Interviewer: The target is the phosphotyrosine protein phosphatase I domain-containing protein from Cetobacterium: MKTIAFVCRGNSFKSIICERFAKELTNDFIIVSAGTNPAEKVNDDGAKIMKAKSLSMSNYKPHSLDELPQNIDYLVKMGCAVECPFVPAKETIDFDMDKYPANTFEEKELIVNLLEKKVKEFIKSITK

The starting nanobody, numbered sequentially along its chain, is: QVQLQESGGGSVQAGGSLTLSCAASGYTFKITKMGWFRQAPGKENEGVAAITIGDGRTTYADSVKGRFTISRDNAKDTVYLRMNSLKPEDTAIYYCASLTAIEGTGRERQYWGQGTQVTVSS

Predicted structure:
């Protein structure tokens, strides 16, 4: 069973929400997420947005990179990984999400919708 | 496929300097990024430095900023890691890595070298 790891800085918003979406879409992969500087908890606005989509974040918490499994098949970066050195993985993709502002609830809603689309496209591309 | 060959490792006193090199061969025209990570005894892998092939942008781990410099010889598909002001905590196996575009997918394949030992004595 292949492993997907989603990585950003805090693992409180972008990468952890990607993990939640990916786990909804497939059971064929080991799916994890982590951050280079993990926060204490899931972003409150992110959790509210996901709850409104009926995708609870209540069992999710941020993790550090050293908690990632050793064998990663797909590493998905949220753009913040420009500062992250190489994380060992077979294949890598960058969702390039750092260019989107996340200061307001509405901005966070737009980011979550973009992440959902990108995760769907990514899962489809590797399950053919 | 891409093969990576590291060289330039060795033993040096604290405060000294070494330059590592990594020669890429094979289907190198698709390489998009090259860089270095290291593993010290009993520790997890740590990324050290990376360079983007197209625009030459570089990134460094906080632990090596101001001491290490990554550079590339475009004509030879070779990257270098110049390591100055070396400390005993820089002792590790240093691995070269590359990202190679998987055409039509937006994804990249990682390749790793065999590693080269750097030992810094106090």
């Amino acid at each position: 069973m292949k492993t997907i790891a989603f990585v950003c800085r805090g693992n409180s918003f972008k990468s952890i929400i990607c993990e939640r979406f990916a786990k909804e879409l497939t059971n064929d992969f080991i799916i994890v997420s982590a951050g280079t500087n993990p926060a204490e908890k899931v972003n409150d606005d992110g959790a509210k947005i996901m709850k409104a989509k009926s995708l609870s974040m209540s069992n999710y918490k941020p993790h550090s990179l050293d908690e990632l499994p050793q064998n990663i098949d797909y590493l998905v970066k949220m753009g913040c990984a420009v500062e992250c050195p190489f994380v060992p993985a077979k294949e890598t993709i960058d969702f390039d999400m750092d260019k989107y502002p996340a200061n307001t609830f509405e901005e966070k809603e737009l980011i979550v919708n973009l992440l959902e689309k990108k995760v769907k496209e990514f899962i489809k591309s590797i399950t053919k | 496929q891409v093969q990576l060959q590291e060289s330039g490792g060795g033993s040096v006193q604290a405060g000294g300097s070494l330059t590592l090199s990594c020669a890429a061969s094979g289907y190198t025209f698709k390489i998009t990024k090259m860089g270095w990570f290291r593993q010290a005894p009993g520790k997890e892998n740590e990324g050290v430095a990376a360079i983007t092939i197209g625009d030459g942008r570089t990134t460094y781990a906080d632990s090596v900023k101001g001491r290490f410099t990554i550079s590339r010889d475009n004509a030879k598909d070779t990257v270098y890691l110049r390591m100055n002001s070396l400390k005993p905590e820089d002792t590790a196996i240093y691995y070269c890595a590359s990202l190679t575009a998987i055409e039509g997918t937006g994804r990249e394949r990682q390749y790793w070298g065999q590693g080269t030992q750097v030992t810094v004595s106090s």

Designer: All structures and binding effects here are computed, not measured, and may be mistaken.

Interviewer: Tell me if T59R/I102L compromises binding.

Designer: Yes, predicted binding suffers. In the binder's CDR2, Thr59 rests against the target's Val82, whereas arginine only grazes Ala81 and Val82, perhaps a poor place for a charge. In CDR3, Leu102 meets the target's Glu91 just as isoleucine does. The starting design remains the running best.

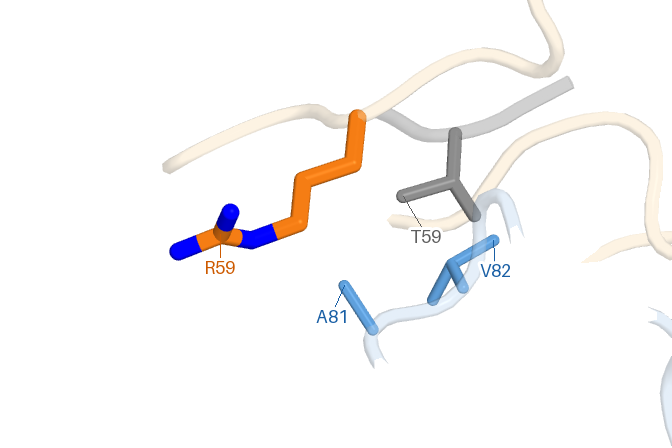
T59R beside the target's Ala81 and Val82, with the old side chain gray, the new one orange and target residues blue. In every panel, a dashed line is a polar contact in that particular model; only those that persist from model to model count as bonds in the text.

Interviewer: Label the K33M/T59F/G106P variant as gain, loss or neutral.

Designer: A predicted gain, and the new running best. In CDR1, Met33 reaches the target's Phe86, where lysine has no lasting contact. Phe59 moves from the target's Val82 to Cys84, and CDR3's Pro106 sits against Ile93, which glycine only brushes. The binder's Phe37 and Ala50 also gain contacts with Pro88 and Phe86, respectively. Better nonpolar coverage is the likely reason, though no single mutation can take the credit.

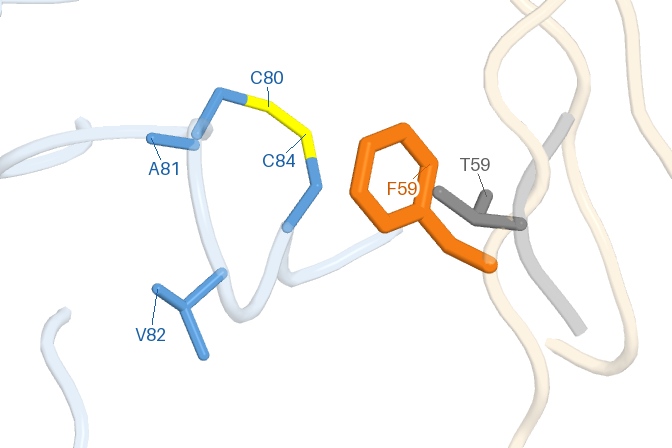
T59F with the target's Cys80, Ala81, Val82 and Cys84.

Interviewer: M33N/F59T: keep or toss?

Designer: Toss; modelled binding worsens. The short, polar Asn33 loses the target's Phe86, and Thr59 trades Cys84 for Glu83. The binder's Trp112 picks up Ala89, but that apparently cannot replace two large hydrophobic side chains.

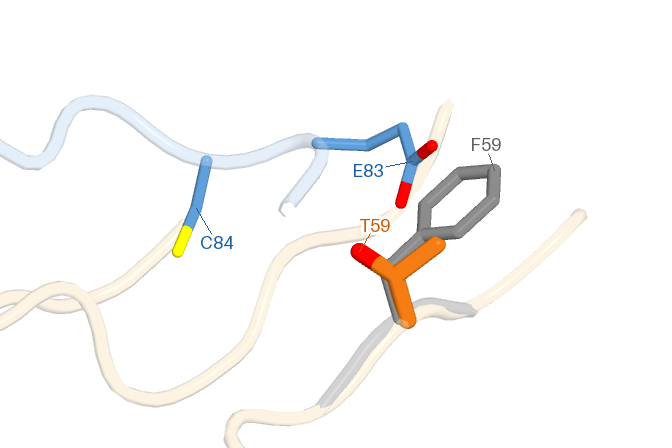
F59T with the target's Glu83 and Cys84, the old binder overlaid on the new pose.

Interviewer: What does G54E/F59T do to affinity?

Designer: It is predicted to reduce it. CDR2 position 54 makes no sustained contact as either glycine or glutamate, while Thr59 touches the target's Val82 instead of Cys84. Losing the aromatic ring is the more visible explanation.

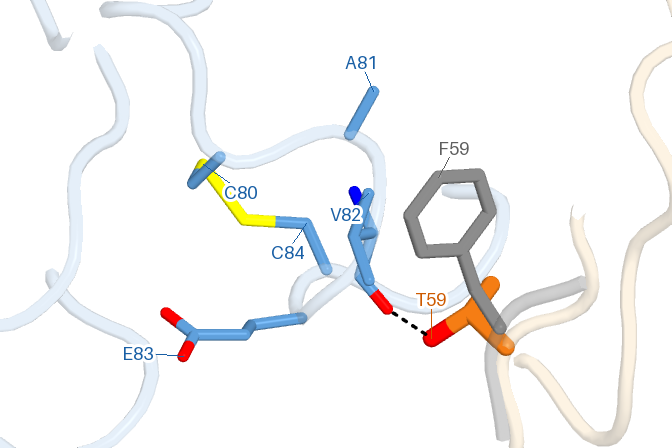
F59T beside the target's stretch from Cys80 to Cys84.

Interviewer: After L99I/Q110G, does the binder attach better than before?

Designer: No, it is expected to attach far less well, and the prediction finds no reliable placement. In the running best's CDR3, Leu99 contacts the target's Phe86. Gln110 hydrogen-bonds to the backbone of Val87 and Ala89, lies against Pro88 and Ala89, and pairs backbone to backbone with Lys90. Glycine removes that side chain and adds flexibility, though the altered branching at 99 may also matter.

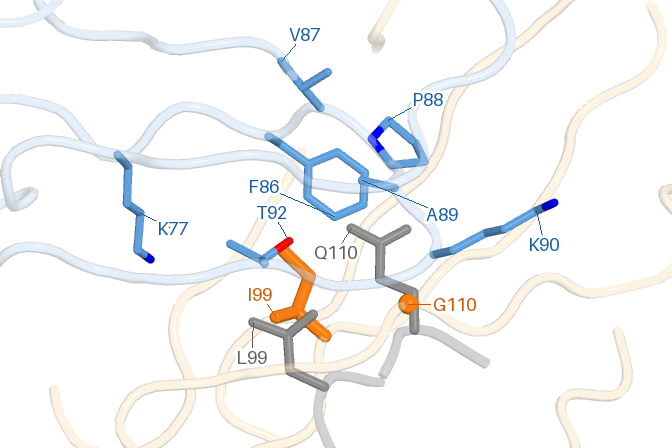
Q110G and L99I with the target's Lys77, Phe86 through Lys90, and Thr92.

Interviewer: After F59T/E108M, how well does it bind?

Designer: Far less well, by prediction. Thr59 again exchanges the target's Cys84 for Val82, and the binder's Ala50 loses Phe86. In CDR3, Met108 keeps glutamate's backbone hydrogen bond with the target's Thr92, so the contacts don't fully explain a drop this large.

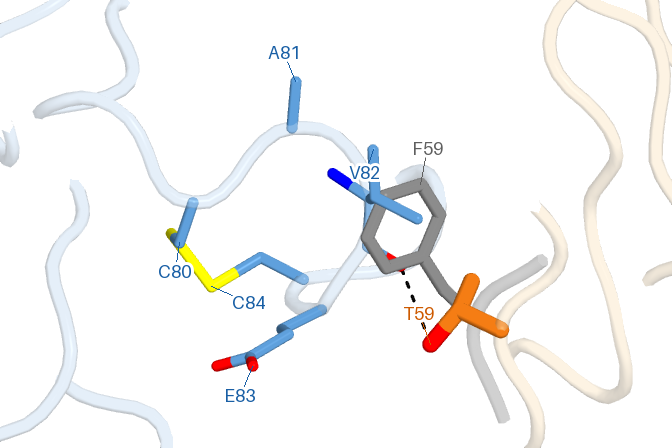
F59T near the target's Cys80, Ala81, Val82, Glu83 and Cys84.

Interviewer: Does T58A/T100V compromise binding?

Designer: It doesn't; predicted binding strengthens, and this becomes the running best. Neither position 58 in CDR2 nor 100 in CDR3 holds a contact with the target, before or after. An effect on loop shape is possible, but the contacts offer no explanation.

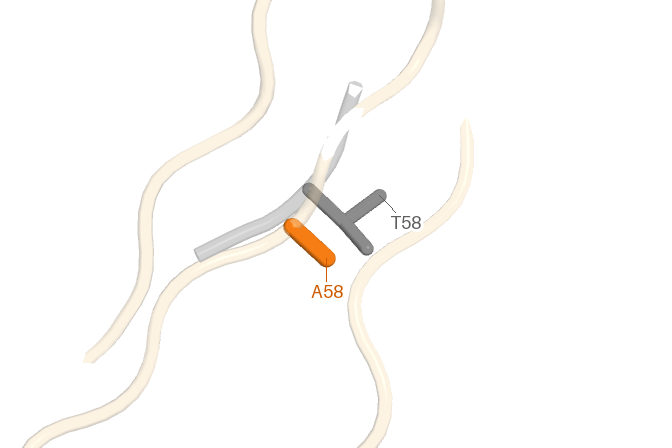
T58A, with no target residue near enough to draw.

Interviewer: Is R57F a gain, a loss or neutral?

Designer: A large predicted loss. In the running best, CDR2's Arg57 hydrogen-bonds to the backbone of the target's Cys80 and Ala81. Phenylalanine's ring cannot donate those bonds and finds no lasting contact. The binder's Phe37 also loses Val87, Phe59 loses Glu83, and Glu108 loses a hydrogen bond to Thr92. Arginine therefore seems to steady the wider interface.

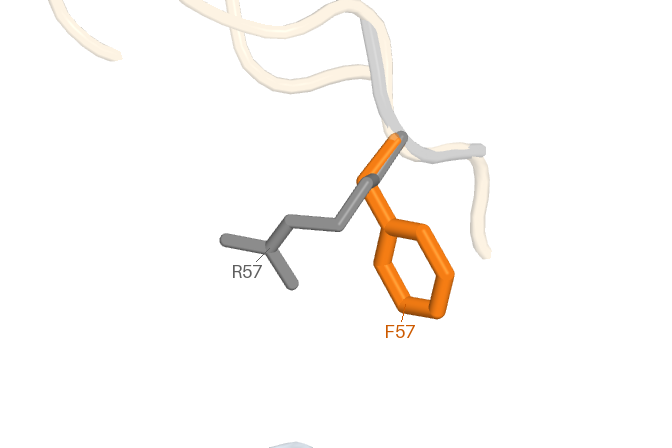
R57F, with the old binder overlaid on the new pose and no target residue near enough to draw.

Interviewer: Keep or toss G35I/R109T?

Designer: Toss; computed binding weakens. In CDR1, Ile35 makes fuller contact with the target's Phe86 than glycine does, and framework Asn45 gains Pro88. But CDR3's Arg109 gives up its salt bridge with Glu91, which threonine merely skims. The binder's Met33, Arg57 and Phe59 each lose a contact too. The extra packing evidently fails to cover those costs.

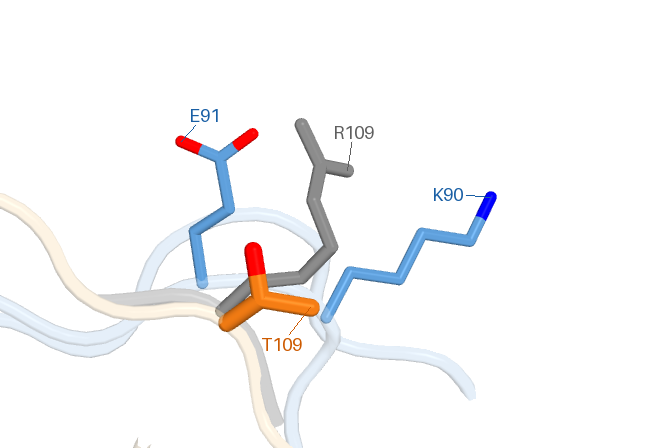
R109T with the target's Lys90 and Glu91.

Interviewer: What does F59T/E108M do to affinity in the current running best?

Designer: It sharply reduces predicted affinity, and the binder shifts position. Thr59 touches the target's Val82 in place of Glu83 and Cys84. Here Glu108 has an additional hydrogen bond to Thr92, and methionine keeps only the backbone one. The binder's Met33, Phe37 and Glu44 lose Cys84, Val87 and Gln70, respectively, suggesting a general loosening.

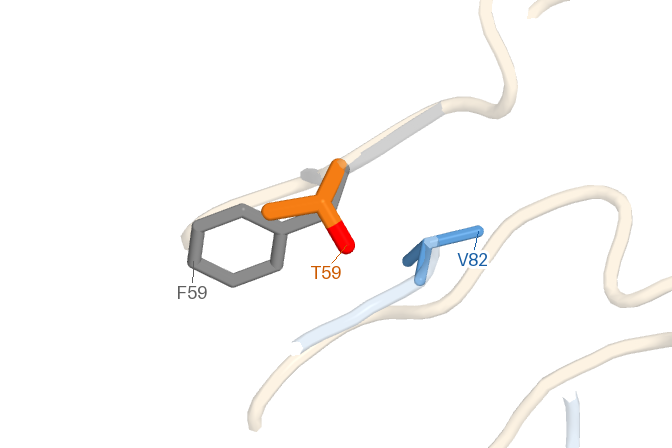
F59T with the target's Val82, the old binder overlaid on the new pose.

Interviewer: Does M34Y/R107M/Q110I make it attach better?

Designer: No, modelled attachment is far poorer, with no dependable pose. In the running best, CDR3's Arg107 lies along the target's Tyr74, Ile93 and Ile126, forms a salt bridge with Glu91 and hydrogen-bonds to Ser125. Methionine could mimic the packing but not the polar bonds. Ile110 likewise lacks glutamine's amide, and Tyr34 adds bulk where CDR1 only grazes Phe86. Any of these could contribute.

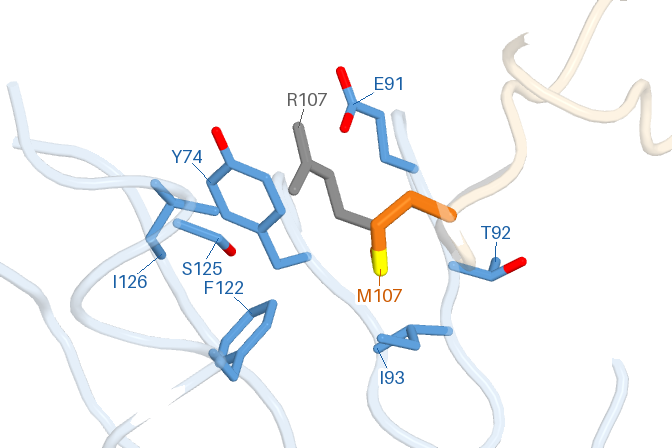
R107M overlaid on the earlier pose, with target residues including Tyr74, Glu91, Ile93, Ser125 and Ile126.

Interviewer: How well does it bind after E108S/R109Q/Q110V?

Designer: Probably far less well; the predicted placement is again uncertain. These consecutive CDR3 residues normally grip the target between Val87 and Thr92. Serine shortens the reach toward Thr92, glutamine removes the charge facing Glu91, and valine's side chain cannot hydrogen-bond to the target's backbone.

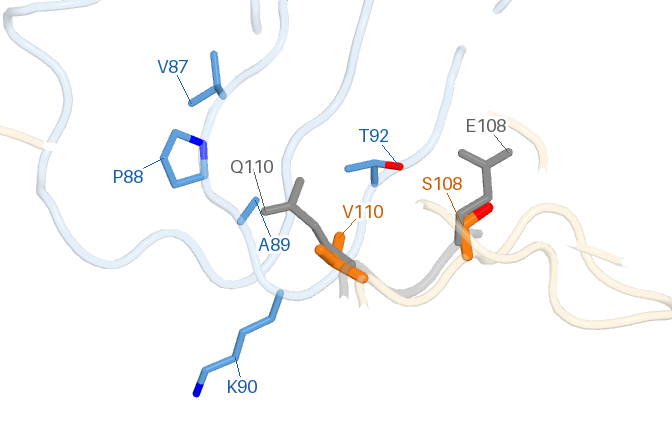
Q110V and E108S overlaid on the earlier pose, with the target's Val87 through Lys90 and Thr92.

Interviewer: Tell me if A97S/L99H/E108D compromises binding.

Designer: Yes, severely, in the prediction. Within CDR3, Ser97 loses alanine's light touch on the target's Phe86. Leu99 skims Lys77 and Thr92, and histidine skims only Thr92. Asp108 keeps the charge and backbone pairing but loses the additional bond to Thr92, perhaps because it is shorter. The binder's Met33, Phe59 and Gln110 also lose their links to Cys84, Glu83 and Val87, respectively.

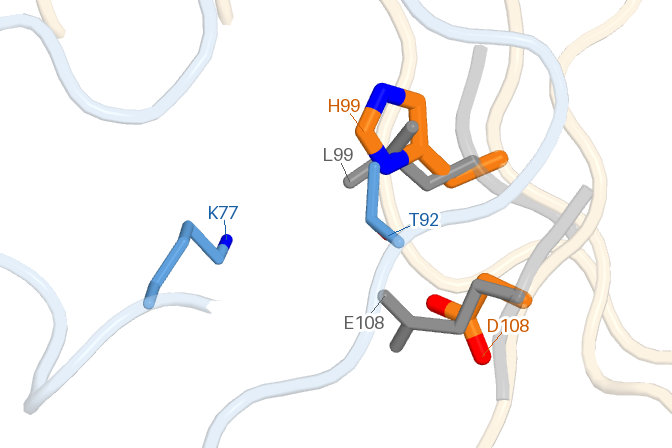
E108D and L99H with the target's Lys77 and Thr92.

Interviewer: Gain, loss or neutral for F59Y?

Designer: A predicted loss. Tyrosine retains the contacts with the target's Glu83 and Cys84 and adds a hydrogen bond to the Cys80 backbone, so the contacts don't explain it. Possibly, pulling the hydroxyl away from water costs more than the bond returns.

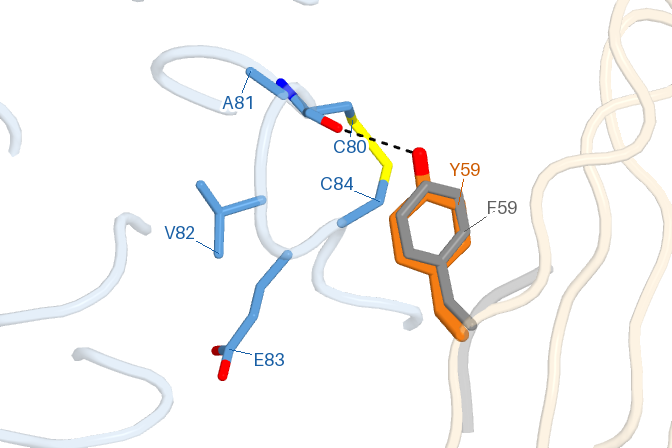
F59Y with the target's Cys80 through Cys84.

Interviewer: L99H alone: keep or toss?

Designer: Keep; predicted binding improves, making this the running best. Leucine only brushes the target's Lys77 and Thr92, while histidine settles against Phe86 and Thr92. Its flat, partly polar ring may suit a spot between an aromatic residue and a polar one. This suggests that the earlier triple variant suffers from A97S, E108D or the combination.

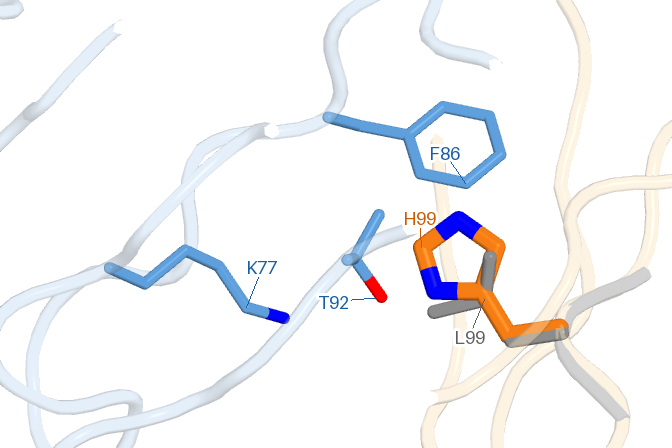
L99H with the target's Lys77, Phe86 and Thr92.

Interviewer: And what does A97G/E108R do to affinity?

Designer: It greatly reduces the computed affinity. Gly97 grazes the target's Phe86 much as alanine does. Arg108 keeps the backbone pairing and leans on Thr92, but loses glutamate's additional hydrogen bond. Although the binder's Glu44 gains Asp66, Met33 loses Cys84, Phe37 loses Val87 and Arg57 loses Cys80. Charge reversal or a looser CDR3 base could be responsible.

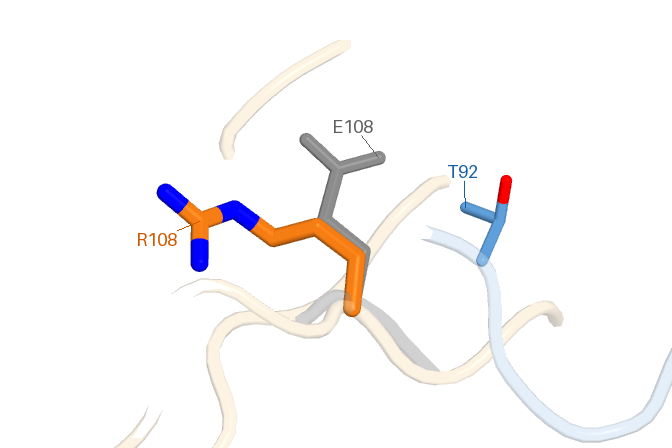
E108R with the target's Thr92.

Interviewer: Which design comes out best overall?

Designer: The one carrying K33M/T58A/T59F/L99H/T100V/G106P. Its interface is confidently modelled, and it is predicted to bind far better than the start: QVQLQESGGGSVQAGGSLTLSCAASGYTFKITMMGWFRQAPGKENEGVAAITIGDGRAFYADSVKGRFTISRDNAKDTVYLRMNSLKPEDTAIYYCASHVAIEGTPRERQYWGQGTQVTVSS

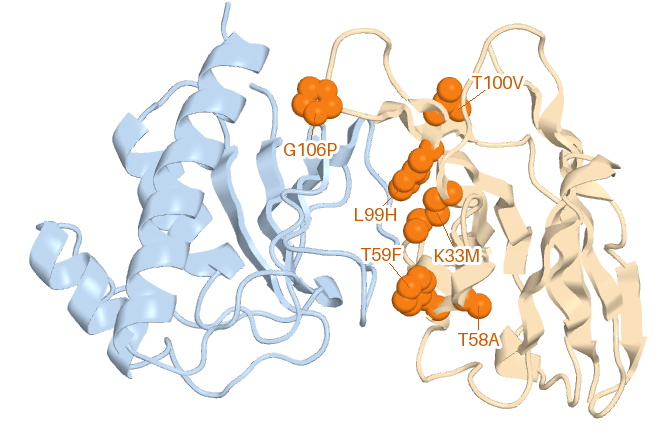
The whole final complex, with the target pale blue, the binder pale orange and side chains that differ from the start as orange spheres.

Interviewer: What does this target want from a binder?

Designer: The predictions favor nonpolar cover over the target's loop from Cys84 to Pro88, supplied by the binder's Met33, Phe37, Ala50, Phe59 and Trp112, with His99 spanning Phe86 and Thr92. Beside that patch, they favor a hydrogen-bond donor, Arg57, for the backbone of Cys80 and Ala81.

In CDR3, they favor Pro106 against the target's Ile93, Arg107 and Arg109 for Glu91, Glu108 for Thr92, and Gln110 for the backbone from Val87 to Lys90. Every variant altering binder positions 107 to 110 fares worse, and none replacing Gln110 holds a reliable pose, although all carry other mutations.

The predictions argue against stripping those polar groups, shrinking or hydroxylating Phe59, or putting an aromatic ring in place of Arg57.